Nanobody mutations against a bacterial DNA-binding protein

The target, a bacterial DNA-binding protein: MLERPDLSALLKELPPFVARTFPRFKELTGYSSRTVANLDCLGQGPKKRILLGNTVAYERESLIEWLEARSRTLS

The starting nanobody, numbered sequentially along its chain: QVQLVESGGGLVQAGGSLRLSCTASGYTGGPLIMAWYRQAPGKERELVAAINLVGMTNYADSVKGRFTISRDNTKNTVSLQMDSLKPEDTAVYYCNALGRGRGSREYNDFWGQGTQVTVSS

Here is the predicted structure of the unmutated complex.
Amino acid sequence: MLERPDLSALLKELPPFVARTFPRFKELTGYSSRTVANLDCLGQGPKKRILLGNTVAYERESLIEWLEARSRTLS
Amino acid sequence: QVQLVESGGGLVQAGGSLRLSCTASGYTGGPLIMAWYRQAPGKERELVAAINLVGMTNYADSVKGRFTISRDNTKNTVSLQMDSLKPEDTAVYYCNALGRGRGSREYNDFWGQGTQVTVSS
């Protein structure tokens, strides 16, 4: 009975690339930047990313898809 | 101009309930995050609860199970239902929002004026 949530409302309000240093990254995504960095090291992070200066930034569509895949609605 | 207008504070006995409300205006689109912070006399401001645009929530450990944050994206209103209140919850509660003000590309924090919550034992 668990469904993937639709998080697409965030796409219009996010920058095209969301850095791990984006303000309140944990409140925004539900994951600390450290947790996402660790998942990246395991090959389990959002698919499309870039180096933006000295930090990793995730393409917003890839970040949202990744969040949807890792989240479930509760009935 | 971004404005956050809070309401719902007051005096309540321990074990009682209050509901805080805050309406945000002046944003481009909706705020990415709306939150409640609190500051007791002599203490630093601390996060109480946050909710993002799609309803994901984050709570301080001290309020988990007692407080519930919610938002109405059509009105850009955030509410905090506070149940089982304790004297330790006494503080000024501030509404906060992260987003872009109208005409800006920058993501900034905006703050309300604060509303007093006093829990008597």
């Amino acid at each position: 009975m668990l469904e993937r949530p639709d998080l697409s409302a965030l796409l219009k309000e996010l920058p095209p690339f969301v850095a791990r240093t984006f303000p309140r990254f944990k409140e925004l995504t539900g994951y600390s930047s450290r947790t996402v960095a660790n998942l990246d090291c395991l090959g389990q992070g959002p698919k499309k990313r870039i180096l933006l200066g000295n930090t990793v930034a995730y393409e917003r569509e890839s970040l949202i898809e990744w969040l949807e895949a890792r989240s479930r609605t509760l009935s | 101009q971004v404005q956050l207008v809070e309401s719902g504070g007051g005096l309540v006995q321990a074990g009682g309930s209050l509901r805080l409300s805050c309406t945000a205006s002046g944003y481009t689109g909706g705020p990415l995050i709306m939150a409640w912070y609190r500051q007791a006399p002599g203490k630093e401001r601390e996060l109480v609860a946050a909710i993002n645009l799609v309803g994901m929530t984050n709570y301080a450990d001290s309020v988990k199970g007692r407080f519930t944050i919610s938002r109405d994206n059509t009105k850009n209103t955030v509410s905090l239902q506070m149940d089982s209140l304790k004297p330790e919850d006494t503080a000024v509660y501030y509404c906060n929002a992260l987003g872009r003000g109208r005409g800006s590309r920058e993501y900034n924090d905006f703050w309300g004026q604060g509303t007093q919550v006093t829990v008597s034992s």

All structures and outcomes here are computed by a model that predicts and rates the interface, and none is measured.

1. Problem: What follows from G29P and I33V in the binder's CDR1, with L53M in CDR2? Solution: By the model, the variant is far less likely to bind than the start. Gly29 grazes target Glu13, Ile33 packs against target Arg24, Glu27 and Leu28, and Leu53 meets target Leu10 and Glu13. The variant has no reliable pose, so blame cannot be assigned.

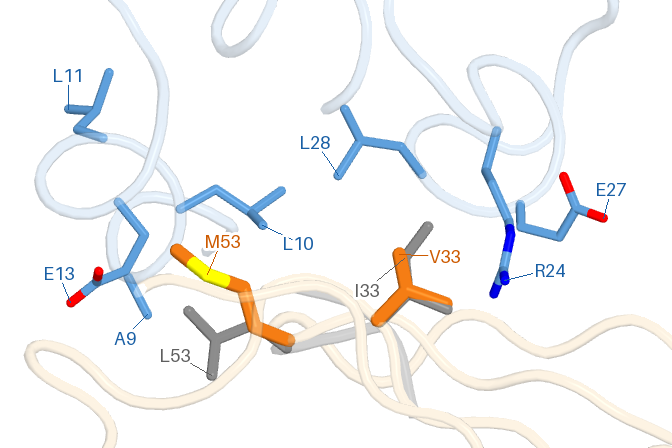
I33V and L53M overlaid on the earlier pose near target Leu10, Glu13, Arg24 and Leu28, with old side chains gray, new ones orange and target residues blue. Throughout, dashed lines are the polar contacts of just the one model drawn; the discussion ignores those that don't recur across predictions.

2. Problem: What about N58S in CDR2, with Y107T and D109Q in CDR3? Solution: Predicted binding becomes far less likely, and placement is uncertain. Asn58 contributes little contact, but Tyr107 hydrogen-bonds to target Glu13's backbone and covers target Pro15 and Phe22, while Asp109 forms a salt bridge with target Arg24. Losing the ring, the charge or both may be responsible.

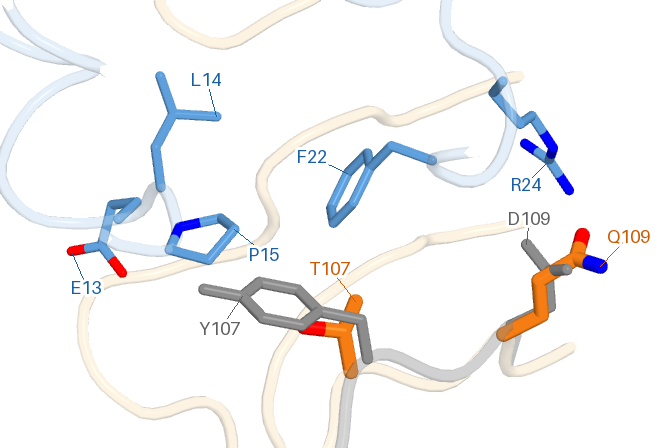
Y107T and D109Q overlaid on the earlier pose beside target Glu13, Pro15, Phe22 and Arg24.

3. Problem: How do T28R and G30K in CDR1 fare with N96W in CDR3? Solution: The model finds binding far less likely and settles on no pose. Binder Thr28 and Gly30 only brush target Glu13, whereas Asn96 hydrogen-bonds to target Arg24. Tryptophan could crowd that spot, though its effect is not isolated.

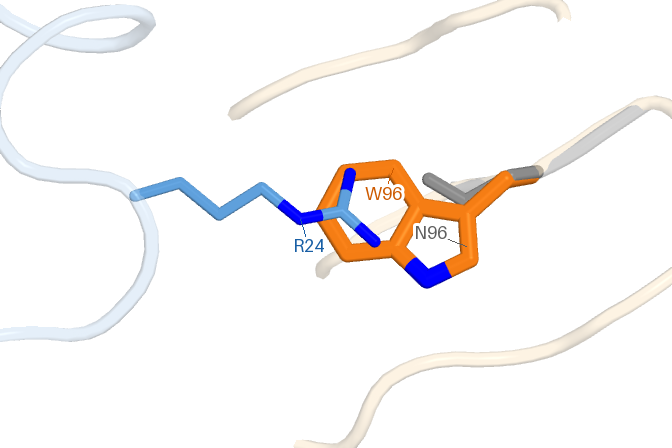
N96W overlaid on the earlier pose beside target Arg24.

4. Problem: What happens with G29S, M56F and D109N, one in each CDR? Solution: This variant is far less likely to bind, by the model, and cannot be placed confidently. Binder Gly29 lies near target Glu13, and Met56 rests on target Thr29. As in step 2, the charge facing target Arg24 is removed, a possible shared cause.

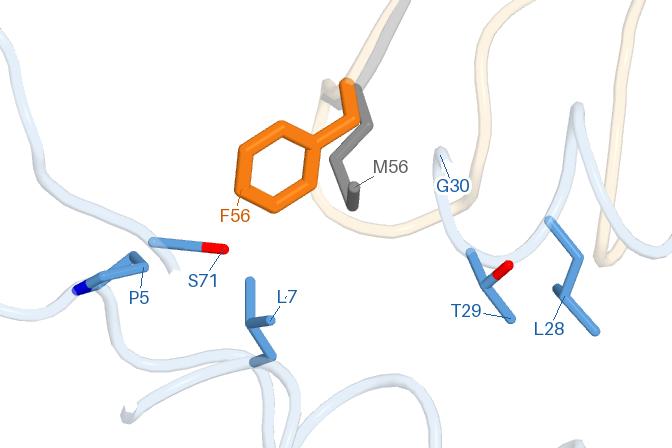
M56F overlaid on the earlier pose near target Leu28, Thr29 and Gly30.

5. Problem: What does V54I do alone in CDR2? Solution: The model rates it more likely to bind, and it becomes the running best. Val54 touches target Leu7 and Leu10; the longer isoleucine keeps Leu7 and trades Leu10 for Ile64 and Leu67, plausibly a good hydrophobic fit. Contacts shift elsewhere too: binder Tyr37 gains a hydrogen bond to target Glu27, while Leu98 leaves target Pro23.

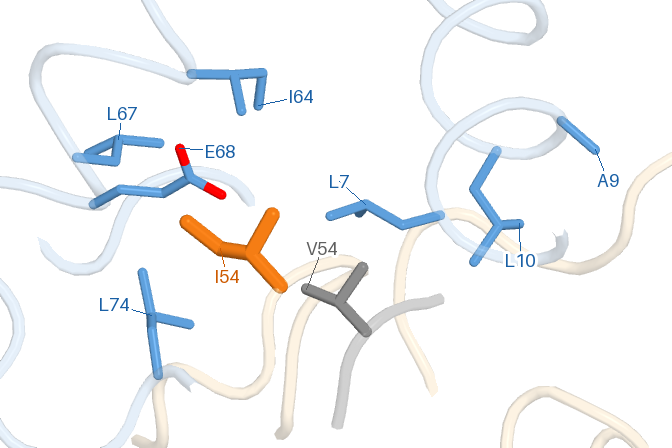
V54I among target Leu7, Leu10, Ile64 and Leu67.

6. Problem: What is the effect of N52F and G55Y in CDR2? Solution: Binding is predicted to be far less likely than for the running best. Asn52 hydrogen-bonds to target Leu28's backbone, which phenylalanine's side chain cannot do, and Gly55 has no stable contact. No dependable pose emerges to separate the lost bond from the added bulk.

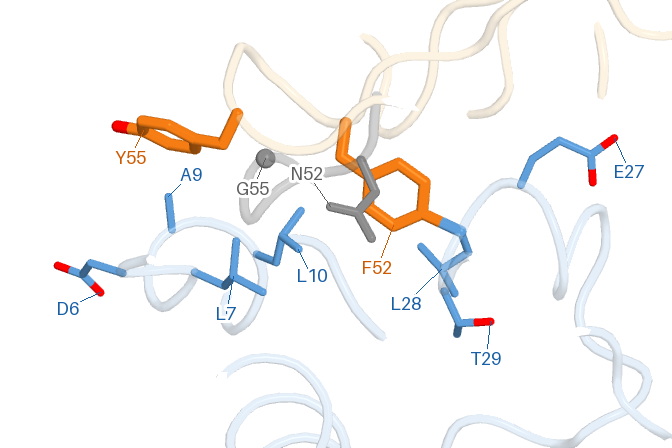
N52F and G55Y near target Leu7, Leu10 and Leu28.

7. Problem: How does I33F fare in CDR1? Solution: By the model, it is less likely to bind. Phenylalanine touches the same target residues as isoleucine: Arg24, Glu27 and Leu28. However, binder Leu53, Ile54 and Asn73 lose target Leu14, Ile64 and Leu10, respectively, suggesting that the ring displaces neighboring packing.

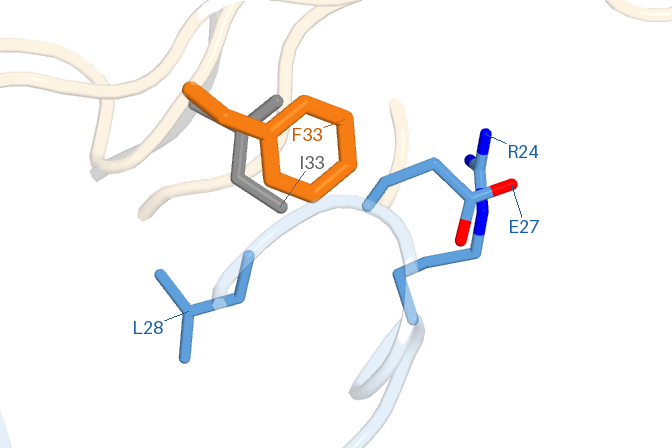
I33F beside target Arg24, Glu27 and Leu28.

8. Problem: What follows from L98G in CDR3? Solution: This mutation alone makes predicted binding far less likely, leaving no credible pose. Leu98 packs against target Arg24. Glycine removes that side chain and loosens the backbone, and either could explain the drop.

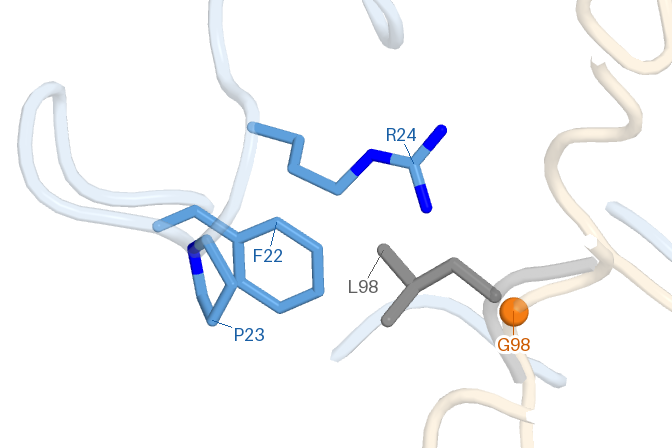
L98G overlaid on the earlier pose near target Phe22, Pro23 and Arg24.

9. Problem: What about L53A in CDR2? Solution: The model judges binding less likely and is unsure of the pose. Leu53 lies against target Leu10 and Leu14, and alanine is probably too short to cover this hydrophobic patch.

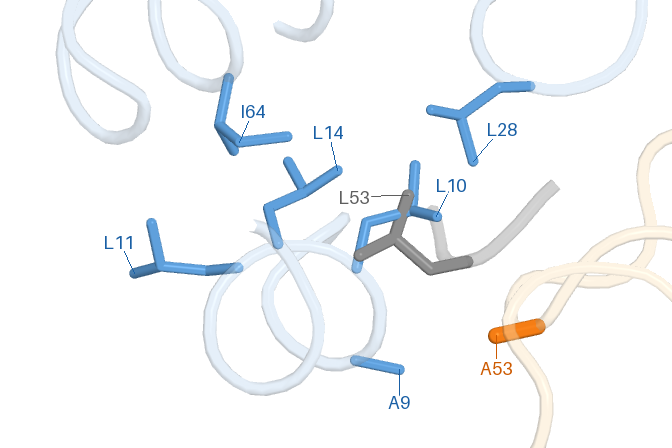
L53A near target Leu10, Leu14 and Leu28.

10. Problem: How does I54V in CDR2 combine with L98F and R105S in CDR3? Solution: The result is more likely to bind, by the model, and all three mutations enter the running best. Val54 returns to target Leu7 and Leu10. Phe98 spans target Phe22, Pro23 and Arg24, where leucine meets only Arg24. Position 105 has no lasting contact before or after. The ring's wider packing is a plausible cause, but is not tested alone.

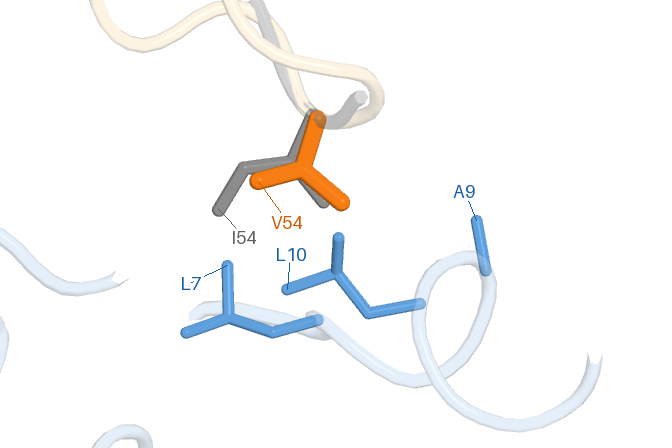
I54V near target Leu7 and Leu10, with the old binder overlaid on the new pose.

11. Problem: What do L53F and V54L in CDR2 do with D109E in CDR3? Solution: Predicted binding is far less likely. Phe53 keeps target Leu10 and exchanges Glu13 for Leu14, Leu28 and Ile64. Leu54 moves from target Leu7 and Leu10 to Ile64, and Glu109 preserves the salt bridge to target Arg24. These contacts do not readily explain the fall.

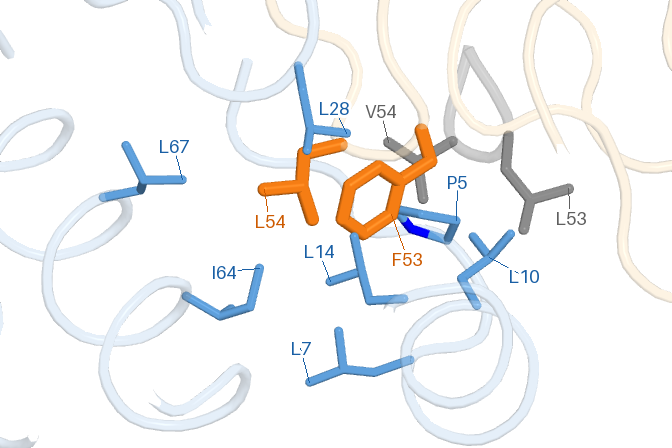
L53F and V54L among target Leu7, Leu10, Leu14, Leu28 and Ile64.

12. Problem: What happens with A50V in CDR2 and Y107I in CDR3? Solution: The model makes binding far less likely, with no trustworthy pose. Ala50 only skims target Glu27, while Tyr107 engages target Glu13, Pro15 and Phe22. Like threonine in step 2, isoleucine lacks the ring, though neither replacement is isolated.

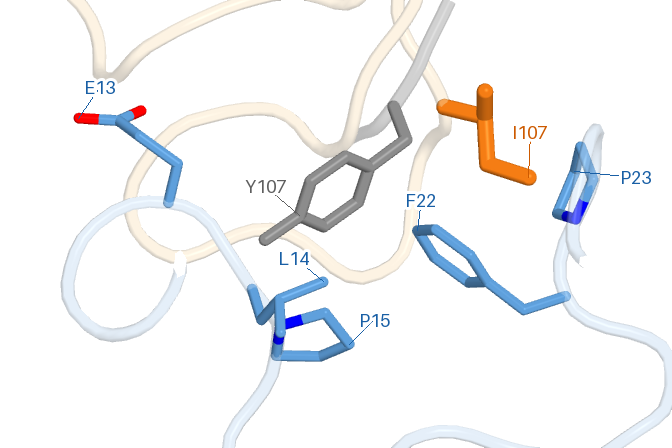
Y107I overlaid on the earlier pose near target Glu13, Pro15 and Phe22.

13. Problem: How does G29S in CDR1 fare with F98S and R100W in CDR3? Solution: The variant is far less likely to bind, by the model, and its position is unresolved. Gly29 scarcely meets the target, but Phe98 covers target Phe22 through Arg24, and Arg100 hydrogen-bonds to target Lys12's backbone. Shrinking position 98 echoes step 8, although the other mutations may contribute.

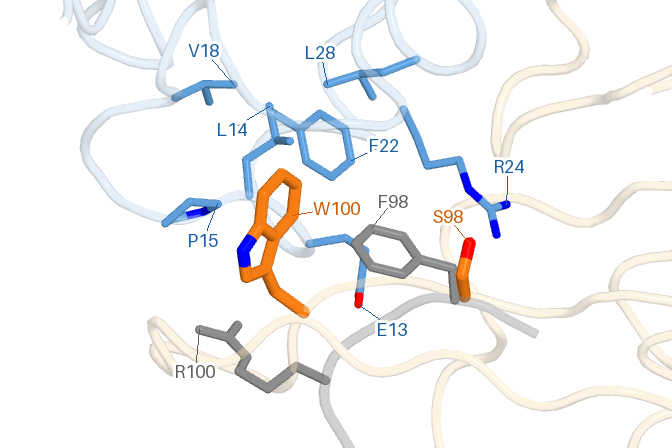
R100W and F98S near target Glu13, Pro15, Phe22 and Arg24.

14. Problem: What follows from G30N in CDR1 and M56L in CDR2? Solution: The model finds binding more likely, and both mutations join the running best. Where Gly30 grazes target Glu13, Asn30 hydrogen-bonds to it through the binder's backbone, perhaps reflecting a better-seated loop. Leu56 retains methionine's contact with target Thr29, while binder Asn52 loses a bond to target Glu27's backbone. Neither mutation can take sole credit.

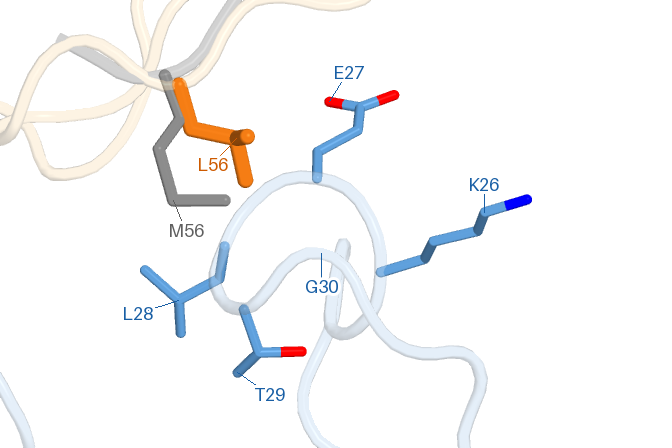
M56L beside target Leu28, Thr29 and Gly30.

15. Problem: What about L32Y in CDR1 with L56M in CDR2? Solution: Binding becomes far less likely in the prediction, and no firm pose remains. Leu32 nestles among target Glu13, Leu14, Phe22 and Leu28, and Leu56 touches target Thr29. Since earlier running bests accommodate Met56, the larger, more polar tyrosine is the likelier culprit.

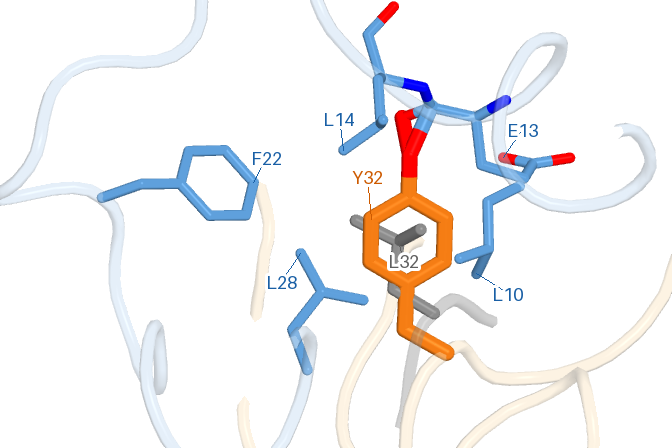
L32Y among target Glu13, Leu14, Phe22 and Leu28.

16. Problem: How does G29F in CDR1 combine with L56M in CDR2? Solution: By the model, this pair is far less likely to bind. Phe29 loses glycine's faint touch on target Glu13, and Met56 still rests on target Thr29. Such small contact changes leave the result unexplained, though the loop may need glycine's flexibility.

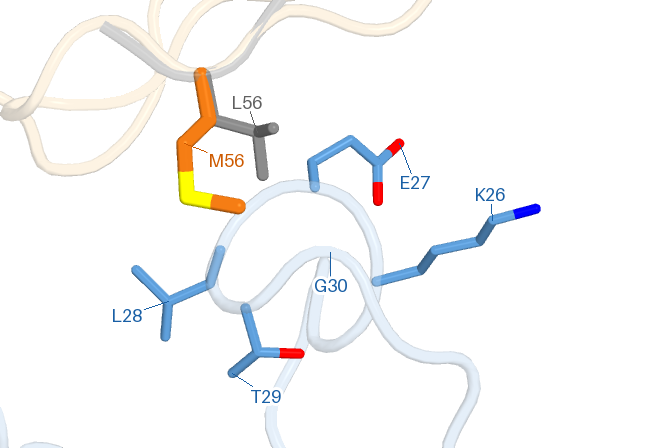
L56M beside target Leu28, Thr29 and Gly30.

The best design comes from step 14 and carries G30N, M56L, L98F and R105S. By the model it is far more likely to bind than the start, with moderate confidence in its interface.

Its sequence is: QVQLVESGGGLVQAGGSLRLSCTASGYTGNPLIMAWYRQAPGKERELVAAINLVGLTNYADSVKGRFTISRDNTKNTVSLQMDSLKPEDTAVYYCNAFGRGRGSSEYNDFWGQGTQVTVSS

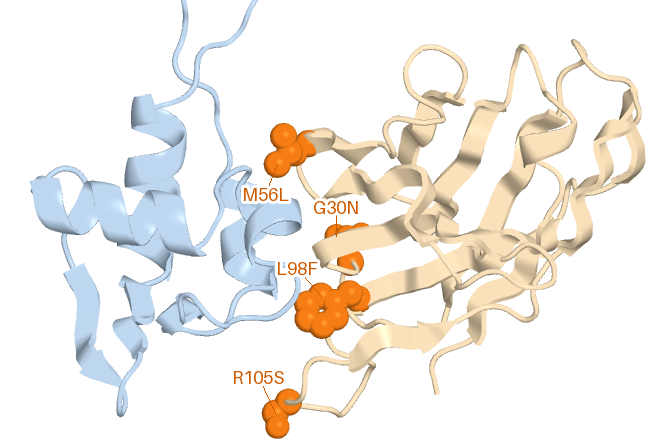
The final complex, with the target pale blue, the binder pale orange and side chains that differ from the start as orange spheres.

The predictions favor medium-sized aliphatic side chains on the target's hydrophobic surface: binder Leu32 against Leu14, Phe22 and Leu28, Leu53 against Leu10, and valine or isoleucine at 54 against Leu7. Binder Ile33 lies against target Arg24 and Glu27, and Leu56 against target Thr29. The favored design puts aromatic rings at binder positions 98 and 107, flanking target Phe22.

Polar partners complete the predicted interface. Binder Asn96 and Asp109 hold target Arg24, Asn52 bonds to target Leu28's backbone, and Arg100, Tyr107 and the backbone of Asn30 engage target Glu13.

The clearest predicted warnings are against a ring at binder position 33 and against shrinking 53 or 98. Combined mutations also suggest avoiding rings at 32, 52, 53 and 96, replacement of Gly29 or Tyr107, and loss of the charge at 109.